How can a small protein grip a surface where greasy side chains lie among carboxylates? Covering nonpolar groups is favorable, but stripping water from a charge is costly unless the binder supplies a partner for it. This is the problem posed by a largely helical site on an MmcQ/YjbR family DNA-binding protein from Lactobacillaceae.

Target sequence: MTRADIISYCVNEYNAVVDHPFKHYPHYAAIRHPNGKWFALVLDVPADRLGRNGHEVLDVVDLKVDPELNAILQEQPGFLPGYHMNKTHWISAVLPDWNTVDQLADLIEGSFNATK

Starting minibinder, 93 residues: SRRVREERTFNTVRTLMKMFLREKAREKGIRLSKEDFQLAGLKLGFYAFYRLLLALRRAGEPVSEEEPREAYRGFRRVVLPPEVLEKVREALR

Predicted complex (target, then binder):
């Protein structure tokens, strides 16, 4: 699964507005409510920074998740503590580990609703 | 408060059940609509929450006798169309 898949989904389902507000990280994408508050962040991260072998740059999506659900999910493959975020309230999904957006759809919905 | 915590925990369980059902249905090539996933996820969420509350009571947690009864009533109130129920059963088998 790619960042384009996540971005397309968020635009189509939530009328999301996407921008690149990080001067020093031009590929970081903020996915925002129409009101401008962001509910997802797409990051490009070297694999070794994610605790993986190699230097391949991997896309992750950061999502806001209720602490109880977050603690459970962080024990599962494809999830990591929120990169650059509060680890109790945010999770990173490593996009190459997932086949389709539907696998993350319920978490995206949760992040959208928690950030209104 | 206890009510806010209870609602948050139910929503966690419901989300996990929806994600689990989506993955199992995908693995077996079973097609369910968005609406079917929401309804089945709600029903499974109530049942899983009911089981969780019973386990917490057995572990000595301060869970009232009425809380699992309410969860079970929620489970009973969600009626899946027979075709949807069969698909859900097949996905989770």
């Amino acid at each position: 699964m790619t960042r384009a898949d996540i971005i397309s989904y968020c635009v189509n389902e939530y009328n999301a507005v996407v921008d690149h507000p990080f001067k020093h990280y031009p590929h970081y994408a903020a996915i925002r409510h129409p009101n401008g508050k962001w509910f997802a962040l797409v990051l490009d991260v070297p694999a070794d920074r994610l605790g993986r072998n190699g230097h391949e740059v991997l896309d992750v999506v950061d999502l806001k998740v209720d602490p109880e659900l977050n603690a459970i999910l962080q024990e599962q493959p494809g999830f990591l503590p929120g990169y650059h975020m509060n680890k109790t309230h945010w999770i990173s999904a490593v996009l190459p580990d997932w086949n389709t957006v539907d696998q993350l759809a319920d978490l995206i919905e949760g992040s959208f609703n928690a950030t209104k | 408060s206890r009510r806010v915590r209870e609602e948050r925990t139910f929503n966690t369980v419901r989300t996990l059940m929806k994600m689990f059902l989506r993955e199992k249905a995908r693995e077996k090539g079973i097609r369910l609509s968005k609406e079917d996933f929401q309804l089945a996820g709600l029903k499974l969420g109530f049942y899983a929450f009911y089981r969780l509350l019973l386990a917490l009571r057995r572990a000595g947690e301060p869970v009232s006798e009425e809380e699992p009864r309410e969860a079970y009533r929620g489970f009973r109130r969600v009626v899946l169309p027979p075709e949807v129920l069969e698909k859900v059963r097949e996905a989770l088998r």

All structures and outcomes here come from computational prediction, not measurement. Each trial changes the best binder so far, called the template, and is compared with it. The starting design is the first template.

## Trial 1

What does Arg26Asn + Phe37Tyr + Gly74Ala do, with a change in each of the first three helices?

Result: The variant is predicted to bind more weakly and is set aside. Arg26 grazes the target's Asn99 and Gln103, whereas Asn26 grazes Asp102. Positions 37 and 74 make no lasting contact. The binder's Glu23 loses its hydrogen bond to target Gln103, which may contribute.

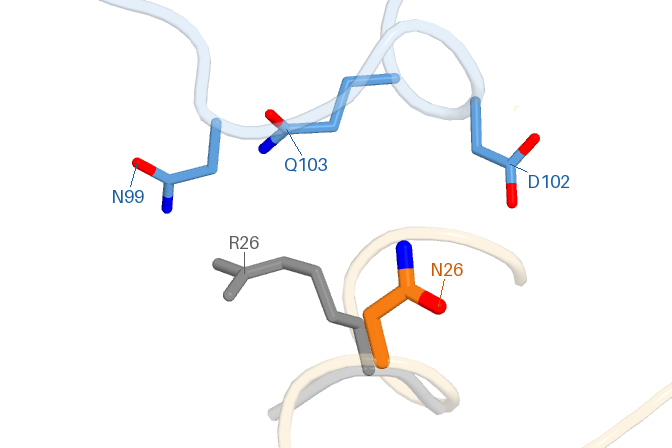
Arg26Asn near target Asn99, Asp102 and Gln103, with the old side chain gray, the new one orange and target residues blue. In every panel, a dashed line is a polar contact in that particular model; only those that persist from model to model count as bonds in the text.

## Trial 2

How does Leu16Met + Met19Asp + Arg26His, all in helix 1, fare?

Result: Predicted binding is far weaker, with no reliable placement on the target, so the template stays. Leu16 normally rests on target Leu69 and Ile72, and Met19 on Asp106 and Leu107. Aspartate at 19 would plausibly replace nonpolar packing with repulsion from Asp106.

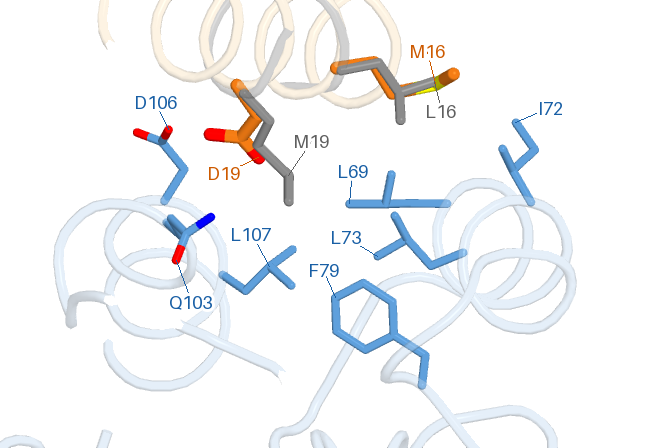
Leu16Met and Met19Asp, laid onto the template's pose, near target Leu69, Ile72, Asp106 and Leu107.

## Trial 3

What follows from Leu16Val + Glu23Asp + Lys34Val, which shortens three side chains?

Result: This is a far poorer predicted binder, of uncertain pose, and is dropped. Valine at 34 cannot keep lysine's salt bridge to target Glu13. The shorter residues at 16 and 23 may also fall short of the target's Leu69, Ile72 and Gln103.

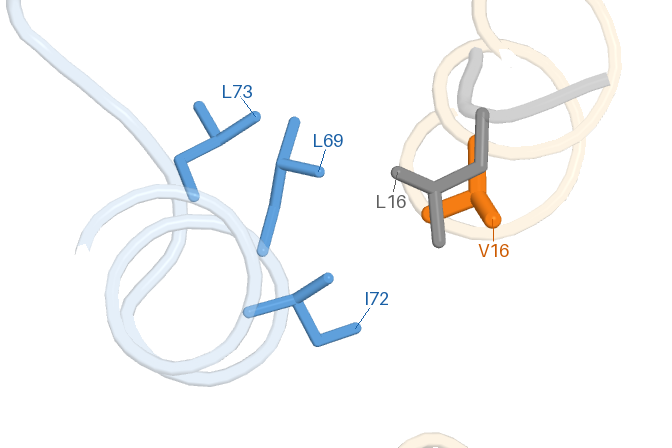
Leu16Val beside target Leu69, Ile72 and Leu73.

## Trial 4

How does Arg8Lys + Leu16Ile + Arg22Lys compare?

Result: Predicted binding is about the same, and the template stands. Ile16 covers target Leu69 and Ile72 as leucine does. Lys22 keeps the salt bridge to target Asp106 and adds one to Asp102, while Lys8 loses arginine's bridge to Asp66. Gain and loss may cancel.

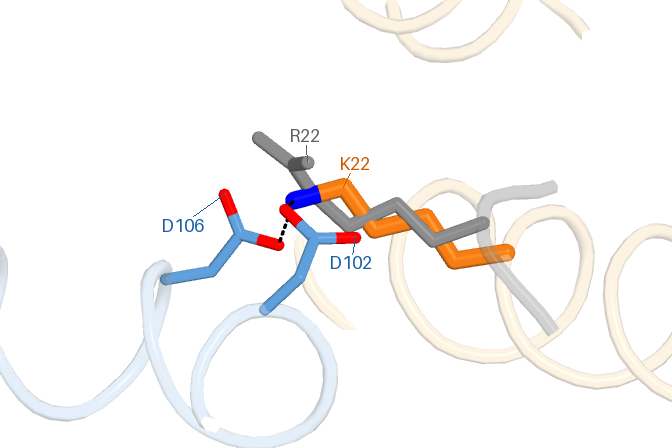
Arg22Lys with target Asp102 and Asp106.

## Trial 5

What is the effect of Thr12Ile + Lys34Arg, in helices 1 and 2?

Result: The pair is predicted to bind more weakly, lacks a dependable pose and is not kept. Thr12 lies against target Glu68 and Leu69, where isoleucine would put a hydrocarbon in place of a hydroxyl near an acid. Arg34 retains the charge that pairs with target Glu13, so position 12 is the likelier cause.

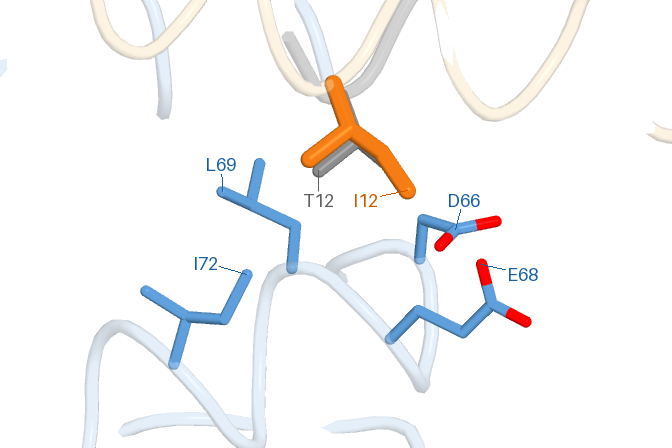
Thr12Ile among target Asp66, Glu68, Leu69 and Ile72.

## Trial 6

What happens with Arg8Asn + Lys18Asn + Glu23Leu, which removes three charges?

Result: A much poorer predicted binder emerges, with no trustworthy pose, and is discarded. Neutral asparagines cannot reproduce the salt bridges from Arg8 to target Asp66 or from Lys18 to Asp106 and Glu109. Nor can leucine's side chain hydrogen bond to target Gln103.

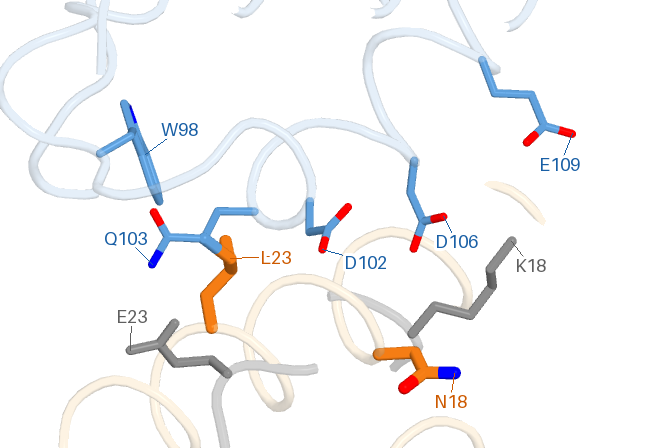
Lys18Asn and Glu23Leu near target Gln103, Asp106 and Glu109.

## Trial 7

How does helix 1 respond to Thr12Met + Leu16Ile + Glu23Gln?

Result: The variant is predicted to bind far more weakly, its position unresolved, and the template remains. Ile16 was tolerated in trial 4, and glutamine can still form hydrogen bonds. That points tentatively to Met12, which may crowd target Glu68 and Leu69.

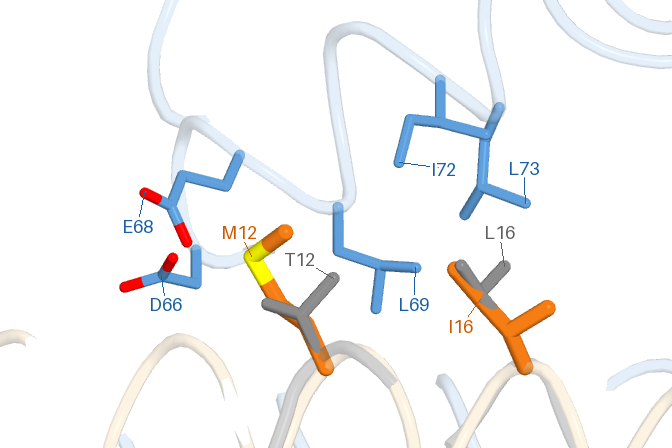
Thr12Met and Leu16Ile, laid onto the template's pose, near target Glu68, Leu69 and Ile72.

## Trial 8

What does Glu7Pro + Phe49His + Leu54Glu do, in the opening loop and helix 2?

Result: It is predicted to bind more tightly and becomes the template. Glu7 had no lasting contact, but Pro7 settles against target Ile72. Target Glu68 gains hydrogen bonds from the binder's Thr12 and the backbones of Arg8 and Thr9. Proline may stiffen the loop in a suitable shape, though positions 49 and 54, off the interface, could also contribute.

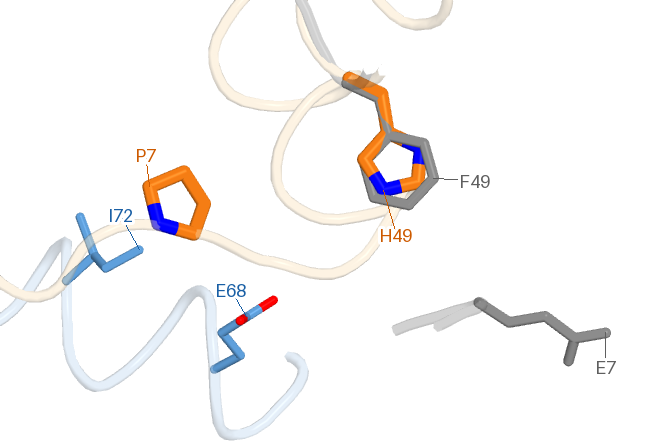
Glu7Pro and Phe49His, with the old binder laid onto the new pose, and target Glu68 and Ile72.

## Trial 9

What comes of Arg8Asn + Thr12Lys + Lys18His?

Result: Predicted binding weakens sharply, no clear pose is found, and the changes are dropped. Lysine at 12 might seem to suit target Glu68, but is probably too long to copy threonine's close hydrogen bond. His18, shorter and mostly neutral, is unlikely to preserve the salt bridges to target Asp106 and Glu109.

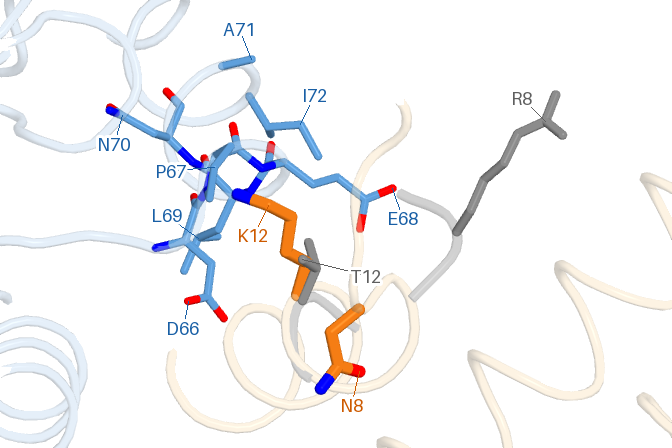
Thr12Lys and Arg8Asn, laid onto the template's pose, near target Asp66, Glu68 and Leu69.

## Trial 10

How does Arg5Tyr + Pro7Asn + Gln38Glu, in the loop and helix 2, fare?

Result: It is a poorer predicted binder, so the template holds. Asn7 gives up proline's packing on target Ile72, and Tyr5 only brushes Glu68, much as Arg5 brushed Ile72. Gln38 had hydrogen bonded to target Glu109, whereas Glu38 puts a negative charge near both that residue and Asp106, probably causing repulsion.

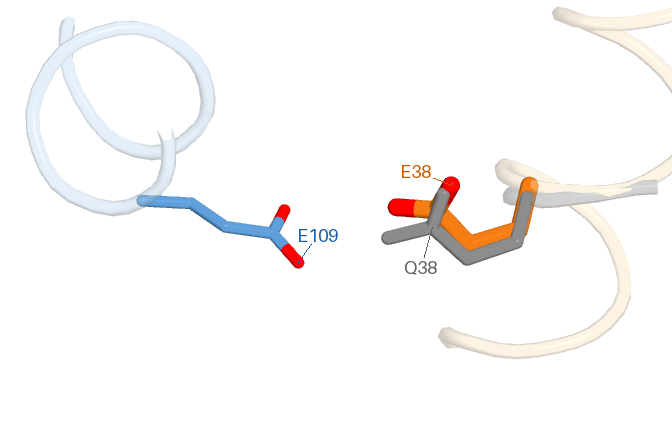
Gln38Glu beside target Glu109.

## Trial 11

What is the effect of Thr12Ile + Lys18Arg in helix 1?

Result: The variant is predicted to bind much more weakly, cannot be placed with confidence and is set aside. Isoleucine's side chain cannot make Thr12's hydrogen bond to target Glu68, while Arg18 could in principle still pair with Asp106 and Glu109. The echo of trial 5 implicates Ile12, although neither trial isolates it.

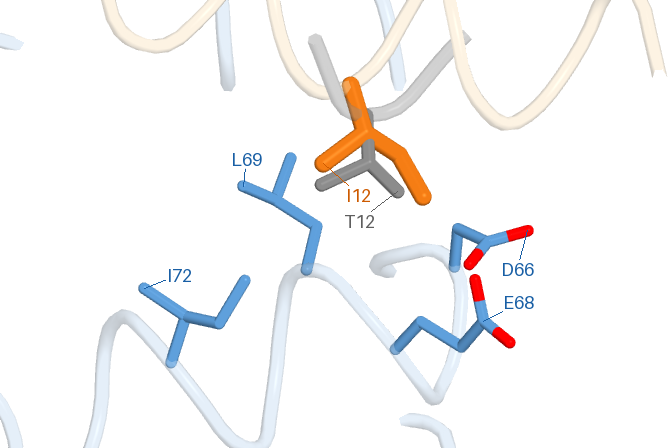
Thr12Ile near target Asp66, Glu68, Leu69 and Ile72.

## Trial 12

What happens with Glu6Lys + Leu16Trp + Arg22His?

Result: This is a far poorer predicted binder with no settled pose, and the template is retained. Tryptophan may be too bulky where Leu16 meets target Leu69, and histidine probably forfeits Arg22's salt bridge to Asp106. Glu6 only skimmed the target, so it had little contact to lose.

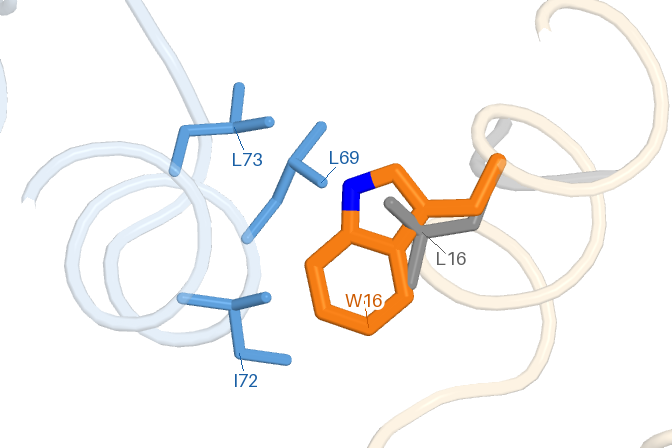
Leu16Trp, laid onto the template's pose, with target Leu69, Ile72 and Leu73.

## Trial 13

How does Glu6Leu + Phe37Tyr, in the loop and helix 2, compare?

Result: The pair gives a better predicted binder and is carried forward as the template. Leu6 skims target Glu68 just as Glu6 did, and position 37 still has no lasting contact, so the contacts do not explain the gain. Removing a negative charge near an acidic surface is one possibility.

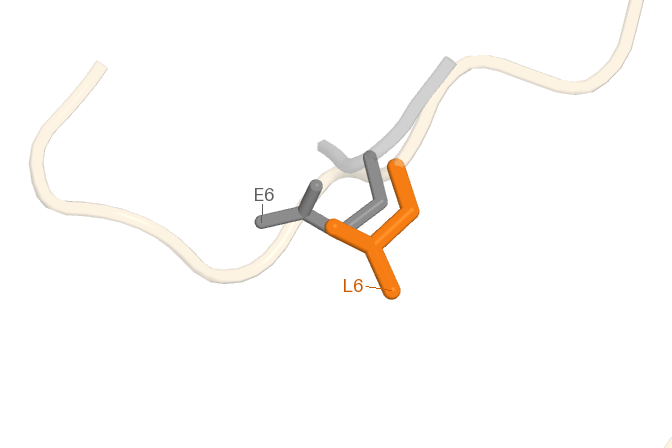
Glu6Leu, with no target residue close enough to draw.

## Trial 14

What follows from Arg5Tyr + Pro7Asn + Leu52Val?

Result: The variant is predicted to bind far more weakly and is discarded. Arg5 packs on target Ala71 and Ile72 in the template, but Tyr5 makes no lasting contact. Asn7 touches target Glu68 and Ile72, yet the backbone hydrogen bonds from binder residues 8 and 9 to Glu68 disappear, suggesting a shifted loop. Position 52 remains off the interface.

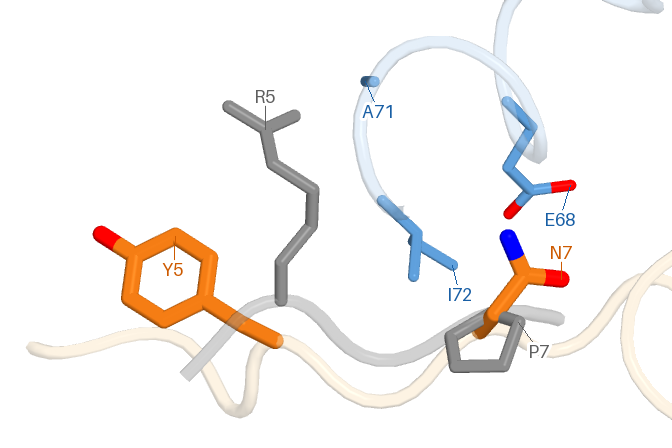
Pro7Asn and Arg5Tyr with target Glu68, Ala71 and Ile72.

## Trial 15

What does Thr9His + Thr12Phe + Leu16Met do where the loop joins helix 1?

Result: Predicted binding is much weaker and the pose doubtful, leaving the template in place. Both threonines hydrogen bond to target Glu68 and pack against it. Rings at these positions remove their hydroxyls and probably crowd the acid. Met16's share is unknown.

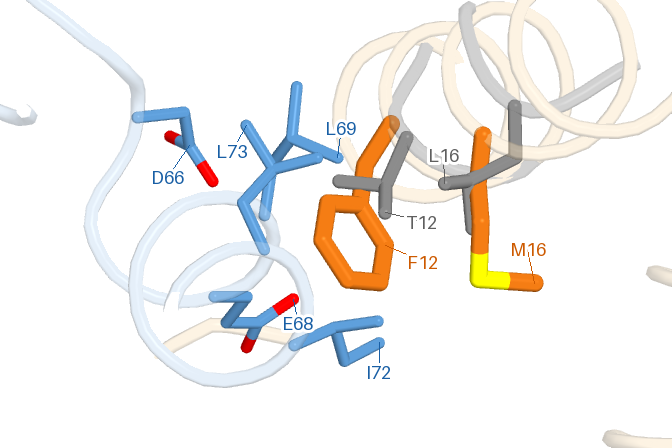
Thr12Phe and Leu16Met near target Glu68, Leu69 and Ile72.

## Trial 16

How does Ala25Leu + Leu56Met + Arg73Glu, spread over three helices, fare?

Result: It is predicted to bind more tightly and takes over as the template. None of these positions steadily touches the target, so the effect seems indirect. The binder's Tyr37 now packs against target Asp106 and hydrogen bonds to it, which phenylalanine's side chain could not do. Binder Arg22 shifts its packing from Asp106 to Asp102, and Glu23 loses its bond to Gln103.

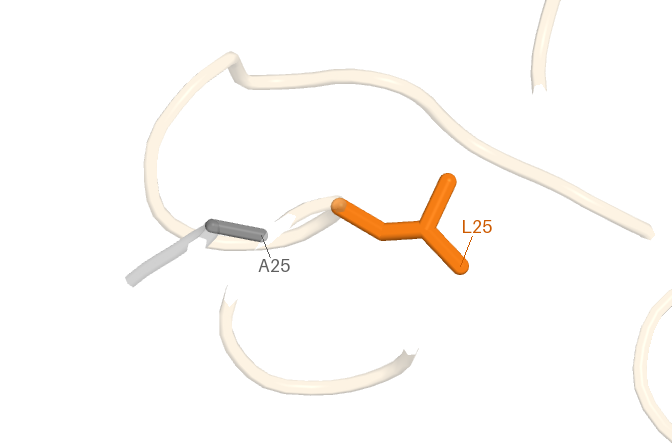
Ala25Leu, with no target residue near enough to show.

## Trial 17

What comes of Arg5Tyr + Gln38Glu + Leu85Glu?

Result: A poorer predicted binder results, and the template stays. Tyr5 keeps contact with target Ala71 but loses Arg5's packing on Ile72 and salt bridge to Glu75. Glu38 again faces target Asp106 and Glu109, and binder Lys18 loses its bridge to Glu109. Hydrogen bonds gained by binder Arg22 and Glu23 apparently do not compensate. Position 85, in helix 4, makes no lasting contact.

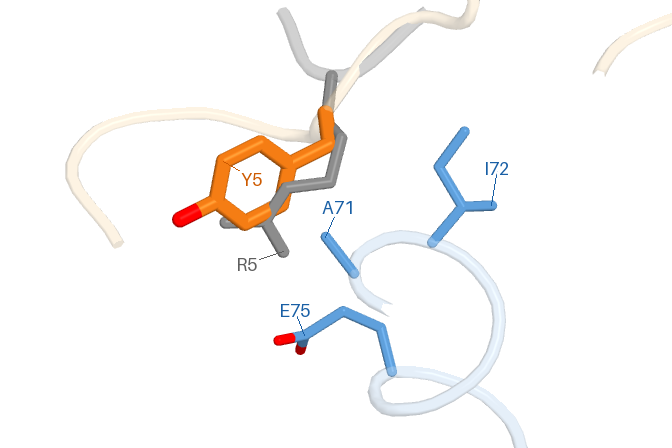
Arg5Tyr with target Ala71, Ile72 and Glu75.

## Trial 18

What is the effect of Arg26Asn + Gly74Ala?

Result: Predicted binding is essentially unchanged, so the template is kept. Arg26 has no lasting contact here, Asn26 only grazes target Asp102, and position 74 stays off the interface. Trial 1 combined this pair with Phe37Tyr and fared worse, which suggests that the surrounding sequence matters.

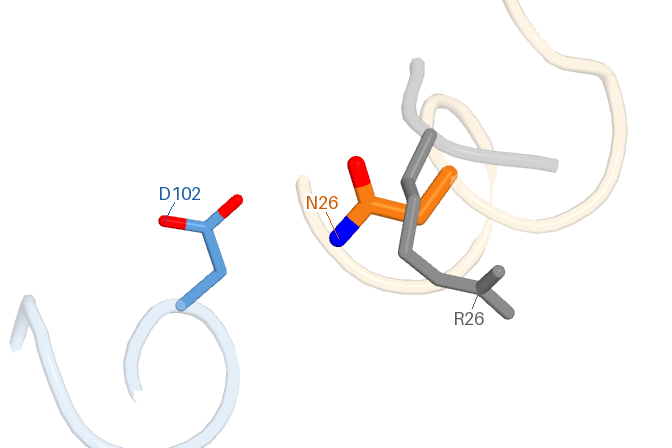
Arg26Asn near target Asp102.

## What the target asks for

The best design comes from trial 16 and carries Glu6Leu + Glu7Pro + Ala25Leu + Phe37Tyr + Phe49His + Leu54Glu + Leu56Met + Arg73Glu. It is a far better predicted binder than the start, with a confidently modelled interface.

Final sequence: SRRVRLPRTFNTVRTLMKMFLREKLREKGIRLSKEDYQLAGLKLGFYAHYRLLEAMRRAGEPVSEEEPREAYEGFRRVVLPPEVLEKVREALR

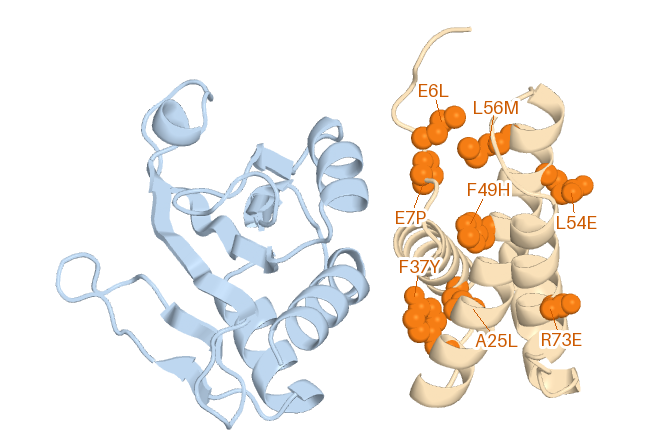
The final complex, with the target pale blue, the binder pale orange and side chains that differ from the start as orange spheres.

Because changes came in groups, these preferences are inferred. The predictions favor a loop that wraps target Glu68 in hydrogen bonds, from the backbone at binder positions 8 and 9 and from small hydroxyl-bearing residues at 9 and 12. Binder Pro7 covers target Ile72, and Arg5 packs alongside while reaching Glu75.

For the target's Leu69 and Leu107, they favor the binder's Thr15 and medium-sized nonpolar side chains: leucine or isoleucine at 16 and methionine at 19. The remaining acids call for positive charges and hydrogen bond donors. Binder Lys18 meets Asp106 and Glu109, arginine or lysine at 22 meets Asp106, and Lys34 meets Glu13, while Tyr37 and Gln38 bond to Asp106 and Glu109 respectively.

The predictions argue against larger residues at binder position 12, tryptophan at 16, acids at 19 or 38, and giving up Pro7 or the positive charges at 5, 18, 22 and 34.